Target, GDP-mannose pyrophosphatase from a Saprospiraceae bacterium: MSTEEDTNASVIKPWDLVRSESGPDLPLFEVELRHMKNPRNQSLLKAVVLKCADTVNVVALTPAKALILVDQFRFGINEVISELPAGLIDDGEEPLEAAKRELLEETGYVADRWIYAGSSYLNPAYVNNKCHHYLALNAVRISDPKLDSTEDVSVRIINDFTAQGLFEQDVIIDAIGVAALSKIRSHLPPSQ

Starting binder, a 64-residue minibinder: SVNLENLAVDAFFLLEINDDMSEDEAIELFARRFGLSEEDKEELRRRLRRFRERVRERRRRRRQ

Folding the sequences together gives this model.
């Protein structure tokens, strides 16, 4: 006969929310403190949840199959890194509209074909938002980027890219960028 | 063939980020870049105006 340990992997139950409250008043994001009751033993845990708007990012390819990235300084790691064009979805904005807007604003590019490649949670352990991933094909530059006073972003073009090559060369090092590249692969020819 | 609905959305955002660009200038830019006929240009203009109205309506609702 199996022990209880052998059968305990079958289903995890949601915890009960006892109450919630606002966390510290911070200028950058909304913090919720959720008082949760463990269904296994009824113990209480104060869980932290960061509440953020959903985001988009864009795997944008030129007709020559070059990948469009942006370089910017990231405060969280105190480094300049290359990332896919990305940003928050504004209130009332559809995800595709946000993806088109962010690509144009950050790079000056537009694309004639857009494929939705699904979404990924940023970090479901304590952040409630997700990123919607898009593949944008036949991207062409029609303007200069438009940056506001709080931004410093430059466009980087990667010629002859493959998704596998970017993974192997650590060109993209943020988790949500890796997720986007992974999800769009089924929408590309095998040679890419 | 060109997807004029998609171009209308792009033209809207181009106008949003360029304070000094007119609607006609945006239409001409896309016409040149994508090889639009005069008929396509007029259709693009119509779709752009419709999308601007939709966005205007969405923005009014968010304030309520």
């Amino acid at each position: 006969m199996s022990t209880e340990e052998d059968t305990n992997a079958s289903v995890i139950k949601p915890w009960d929310l006892v109450r919630s409250e606002s966390g510290p008043d911070l200028p950058l994001f909304e913090v919720e403190l959720r008082h949760m009751k463990n269904p296994r033993n009824q113990s209480l845990l104060k869980a932290v949840v960061l509440k953020c708007a959903d985001t988009v990012n864009v795997v944008a390819l030129t007709p020559a199959k070059a990948l469009i990235l942006v370089d910017q300084f990231r405060f969280g790691i105190n480094e300049v890194i290359s990332e896919l064009p990305a940003g928050l979805i504004d209130d009332g904005e559809e995800p595709l509209e946000a993806a088109k807007r962010e690509l144009l604003e950050e790079t000056g590019y537009v694309a004639d074909r857009w494929i939705y490649a699904g979404s990924s949670y940023l970090n479901p352990a304590y952040v409630n938002n997700k990123c919607h991933h898009y593949l944008a094909l036949n991207a062409v530059r029609i303007s200069d980027p438009k940056l506001d006073s709080t931004e410093d972003v430059s466009v980087r073009i990667i010629n002859d890219f493959t998704a596998q090559g970017l993974f192997e060369q650590d060109v993209i090092i943020d988790a949500i960028g890796v997720a986007a590249l992974s999800k769009i692969r089924s929408h590309l020819p095998p040679s890419q | 063939s060109v997807n004029l609905e998609n171009l209308a959305v792009d033209a809207f955002f181009l106008l949003e980020i360029n304070d000094d660009m007119s609607e006609d200038e945006a239409i001409e830019l896309f016409a040149r870049r994508f090889g639009l006929s005069e008929e396509d240009k007029e259709e693009l203009r119509r779709r752009l105006r419709r999308f601007r109205e939709r966005v205007r309506e969405r923005r009014r609702r968010r304030r309520q």

The site on the target spans a helix bearing E97, K100, R101 and L104, a strand bearing D112 and W114, and loops that include D91, V110, V140 and I142. The binder's first helix lies against the target helix and V110, its second covers the loops around I142, and its third reaches E97 and D91.

All structures and outcomes here are computed predictions, untested by experiment. Each mutant is built on the best design so far, called the baseline, and compared with it.

## D10S

In the binder's first helix, D10 forms a salt bridge with the target's K100 and rests against V110. With D10S, predicted affinity is greatly improved.

S10 keeps the V110 contact and gives up the salt bridge, while binder R33 loses touch with V140. Binder N6 now hydrogen-bonds to the backbone of D112 and meets W114, and binder L7 reaches D112. A small, neutral side chain probably lets the helix settle against the target strand. D10S joins the baseline.

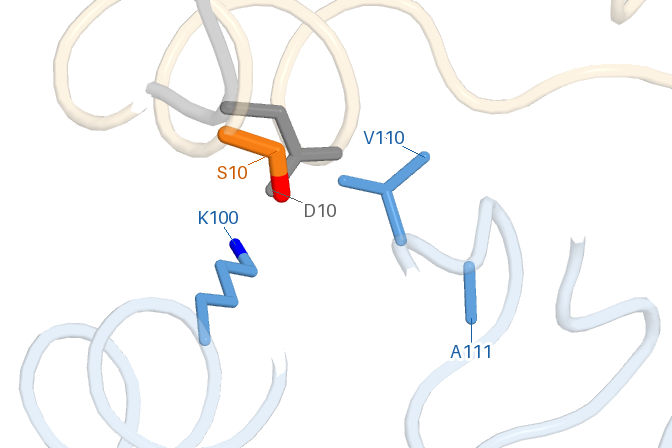
D10S near target K100, V110 and A111, with the old side chain gray, the new one orange and target residues blue. Throughout, dashed lines are the polar contacts of just the one model drawn; the discussion ignores those that don't recur across predictions.

## R54K

Consider R54K, in the third helix, where the arginine makes no lasting contact with the target. It tends to leave predicted binding alone.

The lysine also stays clear of the target and preserves the charge, so the interface probably changes little. R54 stays.

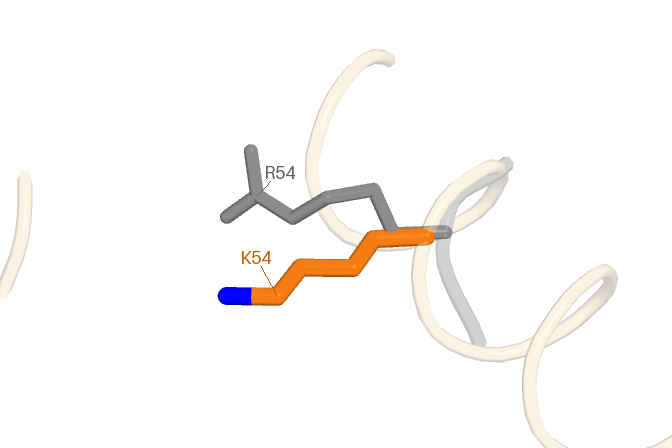
R54K, with no target residue close enough to draw.

## R58N

R58, also in the third helix, lies against target G92 and forms a salt bridge with E97. Taken on its own, R58N appears to disfavor binding in the model.

N58 only grazes G92, and the salt bridge is gone. Asparagine likely lacks both the reach and the charge to pair with E97. R58 is kept.

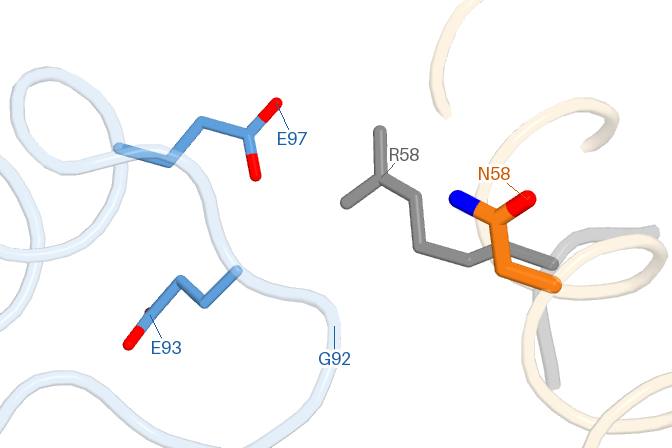
R58N beside target G92, E93 and E97.

## F13I

The ring of F13, in the first helix, rests on target E97 and R101. F13I, applied to this binder, yields a much looser predicted binder.

I13 touches K100, R101 and L104 but leaves E97. Binder N6 gains a backbone hydrogen bond to K100, while R62 loses its bond to the backbone of D91. A flat ring seems to cover the long E97 and R101 side chains in a way that branched isoleucine cannot. The mutation is dropped.

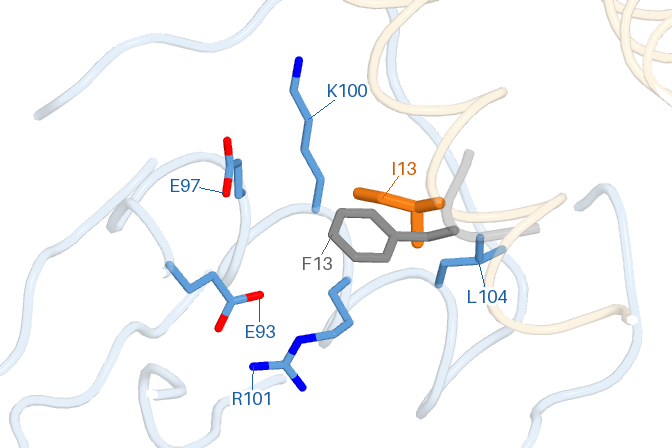
F13I among target E93, E97, K100, R101 and L104.

## V9N

V9, in the first helix, leans on target K100. Carrying V9N, the binder is expected to bind like the baseline.

N9 keeps that contact and adds a hydrogen bond to K100, which binder F13 now touches too. The new bond may merely replace those that both groups would make with water. The baseline is unchanged.

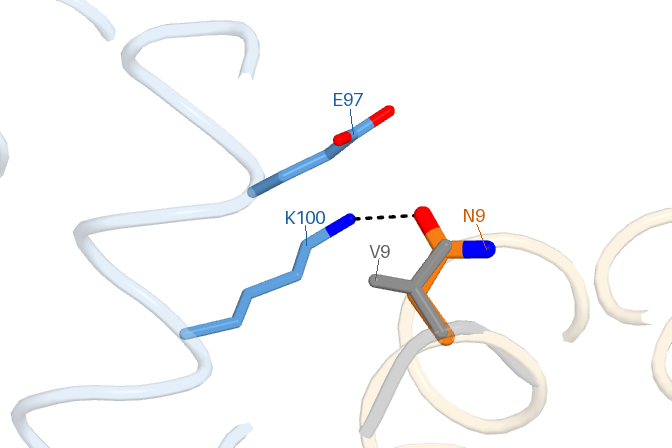
V9N near target E97 and K100.

## L7R

L7, early in the first helix, touches target D112. When L7R is introduced into the baseline, predicted binding holds steady.

R7 forms a salt bridge with D112, and binder N3 also reaches that residue. The charges are complementary, but shedding water and immobilizing a flexible arginine may cancel the benefit. L7 remains.

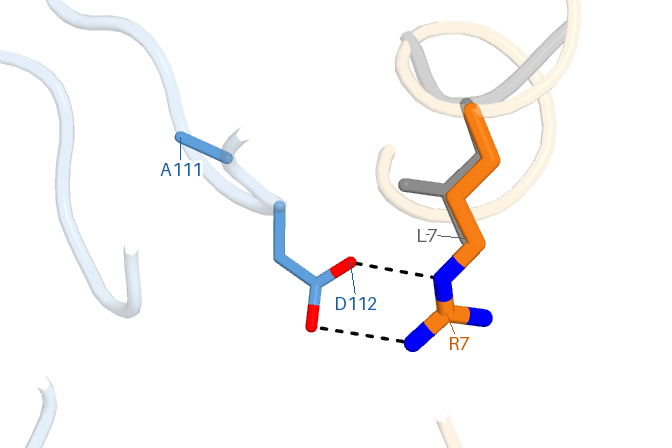
L7R near target A111 and D112.

## S10L

The next mutation is S10L, at the first-helix serine that sits against target V110. Predicted affinity is sharply worsened.

The model cannot place this mutant reliably, so there are no new contacts to interpret. Leucine might seem a natural partner for valine, but the gap is probably too narrow, which would also fit serine's advantage over aspartate. S10 stays.

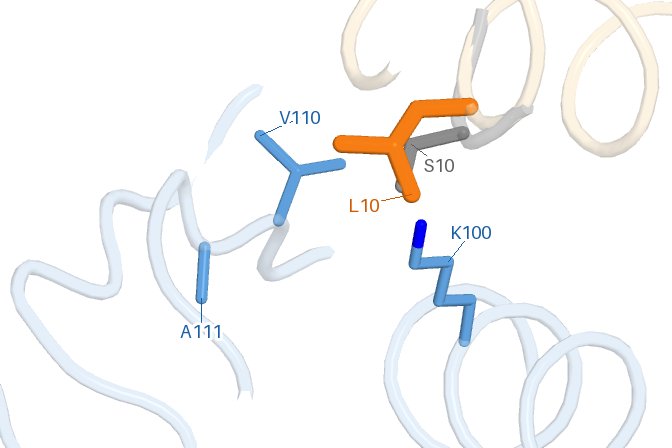
S10L with target K100, V110 and A111.

## F30Y

Consider F30Y, in the second helix, where the phenylalanine contacts target V110 and I142. It tends to worsen predicted binding.

Y30 touches the same residues, so the contacts alone do not explain the loss. Its hydroxyl may be partly buried in this hydrophobic patch without a hydrogen-bond partner. F30 is retained.

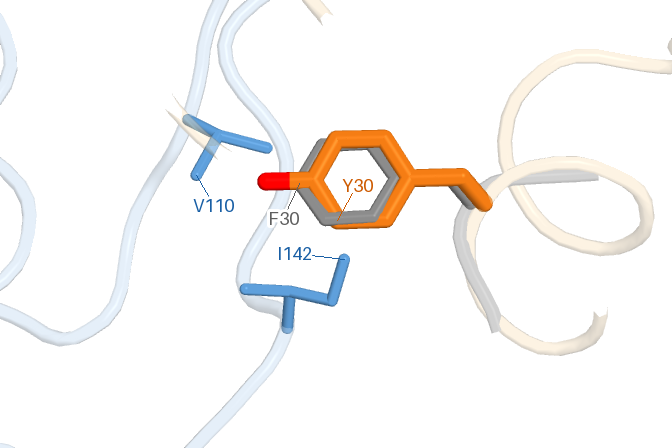
F30Y beside target V110 and I142.

## S10W

Back in the first helix, S10W replaces the serine next to target V110 with tryptophan. Taken on its own, it appears to disfavor binding strongly in the model.

As with leucine, no trustworthy arrangement of the complex emerges. Taken together, the variants at this position suggest that there is room only for a small side chain. The baseline keeps its serine.

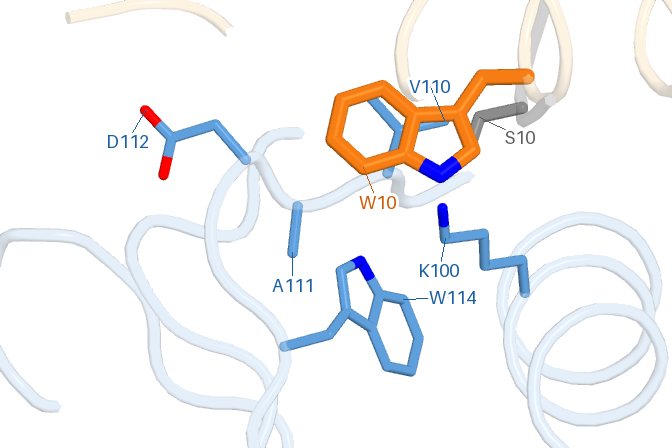
S10W with target K100, V110, A111, D112 and W114.

## L29F

L29, in the second helix, nestles against target I142. L29F, applied to this binder, yields a far looser binder in the prediction.

Although larger, F29 hardly reaches I142. The rigid ring probably cannot take up leucine's position, and it may disturb the helix around it. The mutation is set aside.

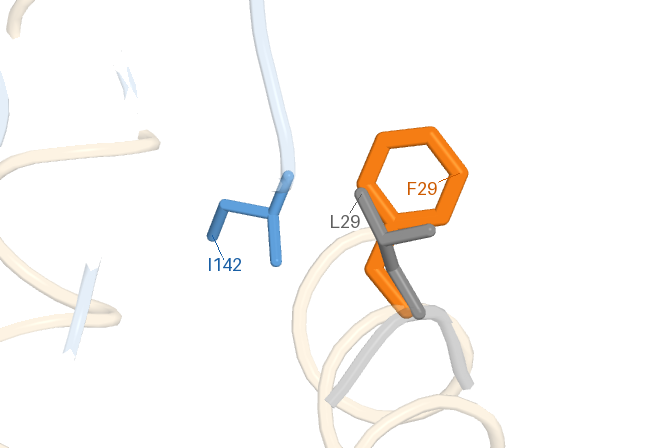
L29F near target I142.

## F34W

F34, further along the second helix, covers target V110, A111, D112 and V140. Carrying F34W, the binder is predicted to bind worse than the baseline.

W34 keeps these contacts and extends to N138. Touching more of the target does not guarantee a better fit, and the larger ring may crowd a space that phenylalanine already fills. F34 stays.

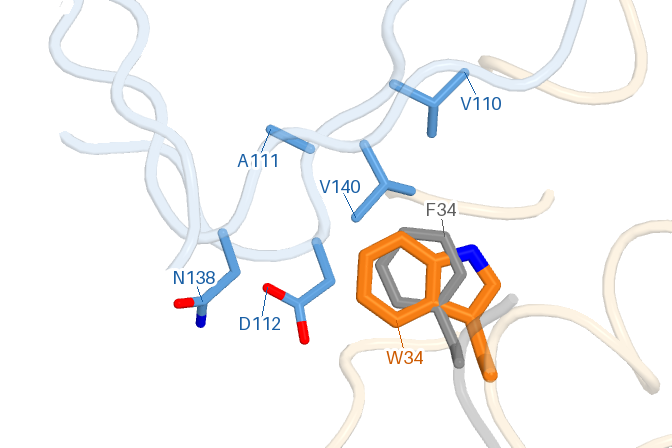
F34W among target V110, A111, D112, N138 and V140.

## R58Y

R58Y replaces the third-helix arginine that touches target G92 and pairs with E97. When it is introduced into the baseline, predicted binding declines steeply.

The mutant's placement on the target is too uncertain to read. Tyrosine, like asparagine, removes the positive charge, and its stiff ring may also fit poorly beside the G92 loop. R58 is again kept.

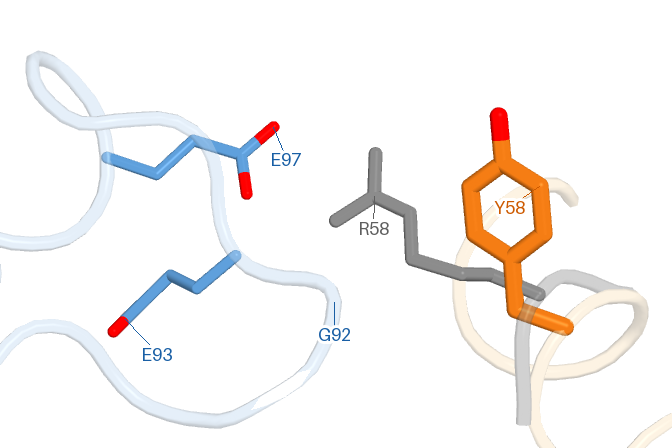
R58Y laid onto the baseline's pose, with target G92, E93 and E97.

## L44F

The next mutation is L44F, at a third-helix leucine with no persistent target contact. Predicted affinity is improved.

F44 does not engage the target either, so contacts offer no explanation. One possibility is that the ring firms up the packing between the binder's own helices. L44F joins D10S in the baseline.

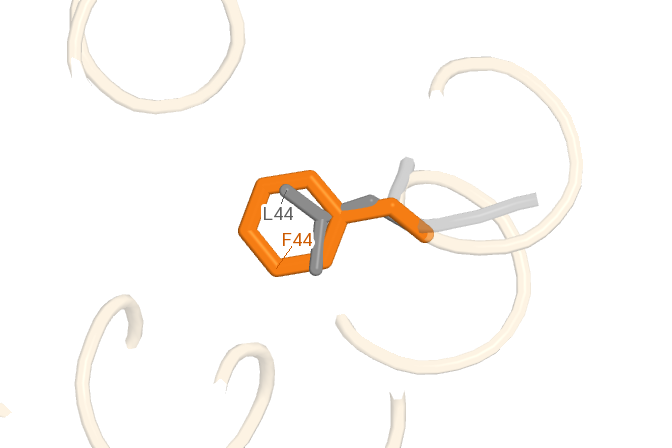
L44F, with no target residue near enough to show.

## F13Y

Consider F13Y, at the first-helix ring that lies on target E97 and R101. It tends to leave modelled binding where it was.

Y13 preserves both contacts and adds a hydrogen bond to E93. Set beside F13I, this suggests that the aromatic ring is what matters, with the hydroxyl tolerated but adding little. F13 remains.

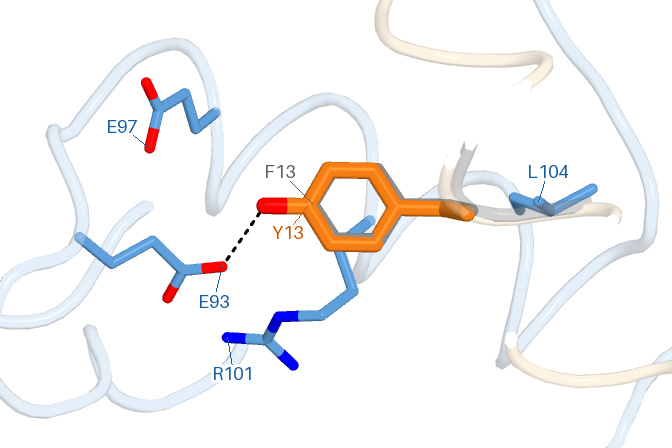
F13Y among target E93, E97, R101 and L104.

## F51Y

F51, in the third helix, rests against target E97. Taken on its own, F51Y appears to be binding-neutral in the prediction.

Y51 keeps the contact and hydrogen-bonds to E97. That glutamate already pairs with binder R58 in the baseline and may gain little from another partner. F51 is kept.

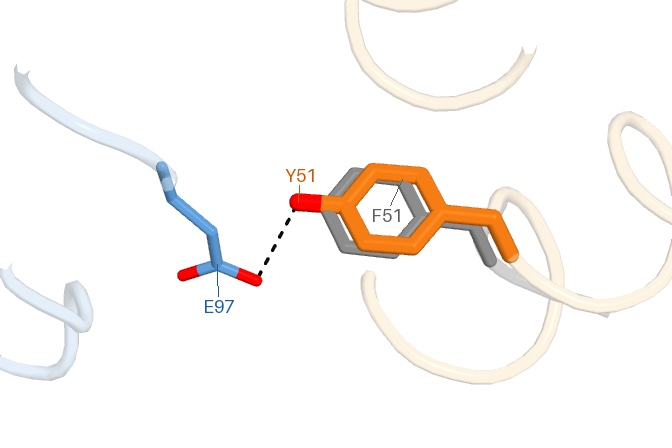
F51Y beside target E97.

## What the target wants

The best design is D10S+L44F, predicted to bind far better than the starting binder and with a confidently modelled interface: SVNLENLAVSAFFLLEINDDMSEDEAIELFARRFGLSEEDKEEFRRRLRRFRERVRERRRRRRQ

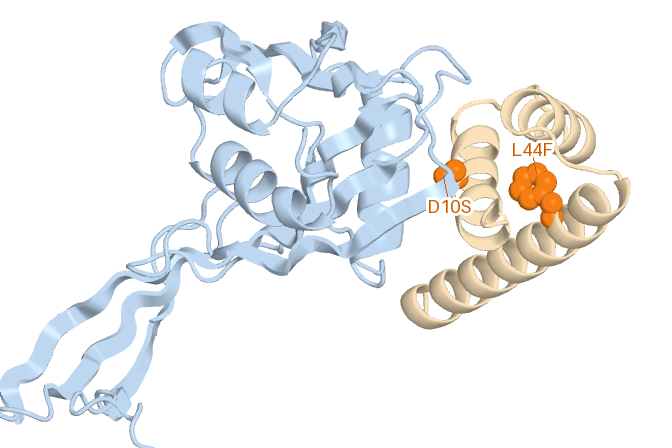
The final complex, with the target pale blue, the binder pale orange and the side chains that differ from the start as orange spheres.

In the first helix, the predictions favor a small residue at binder position 10, against target V110. Serine is preferred even at the cost of a salt bridge, and it comes with N6 and L7 reaching the target's D112 strand. Position 13 favors an aromatic ring, phenylalanine or tyrosine, over E97 and R101.

In the second helix, the predictions favor L29, F30 and F34 on the target's hydrophobic patch of V110, V140 and I142. Binder L14 and I17 extend this packing to L104, though neither was varied. In the third helix, position 58 favors arginine, with its reach and charge for target E97. Away from the interface, phenylalanine is preferred to leucine at position 44, for reasons that remain uncertain.

The predictions argue against bulk at position 10, losing the ring at 13, larger or more polar side chains on the hydrophobic patch, and removing the charge at 58. New hydrogen bonds or salt bridges from positions 7, 9, 13 and 51 are tolerated but bring no clear predicted gain.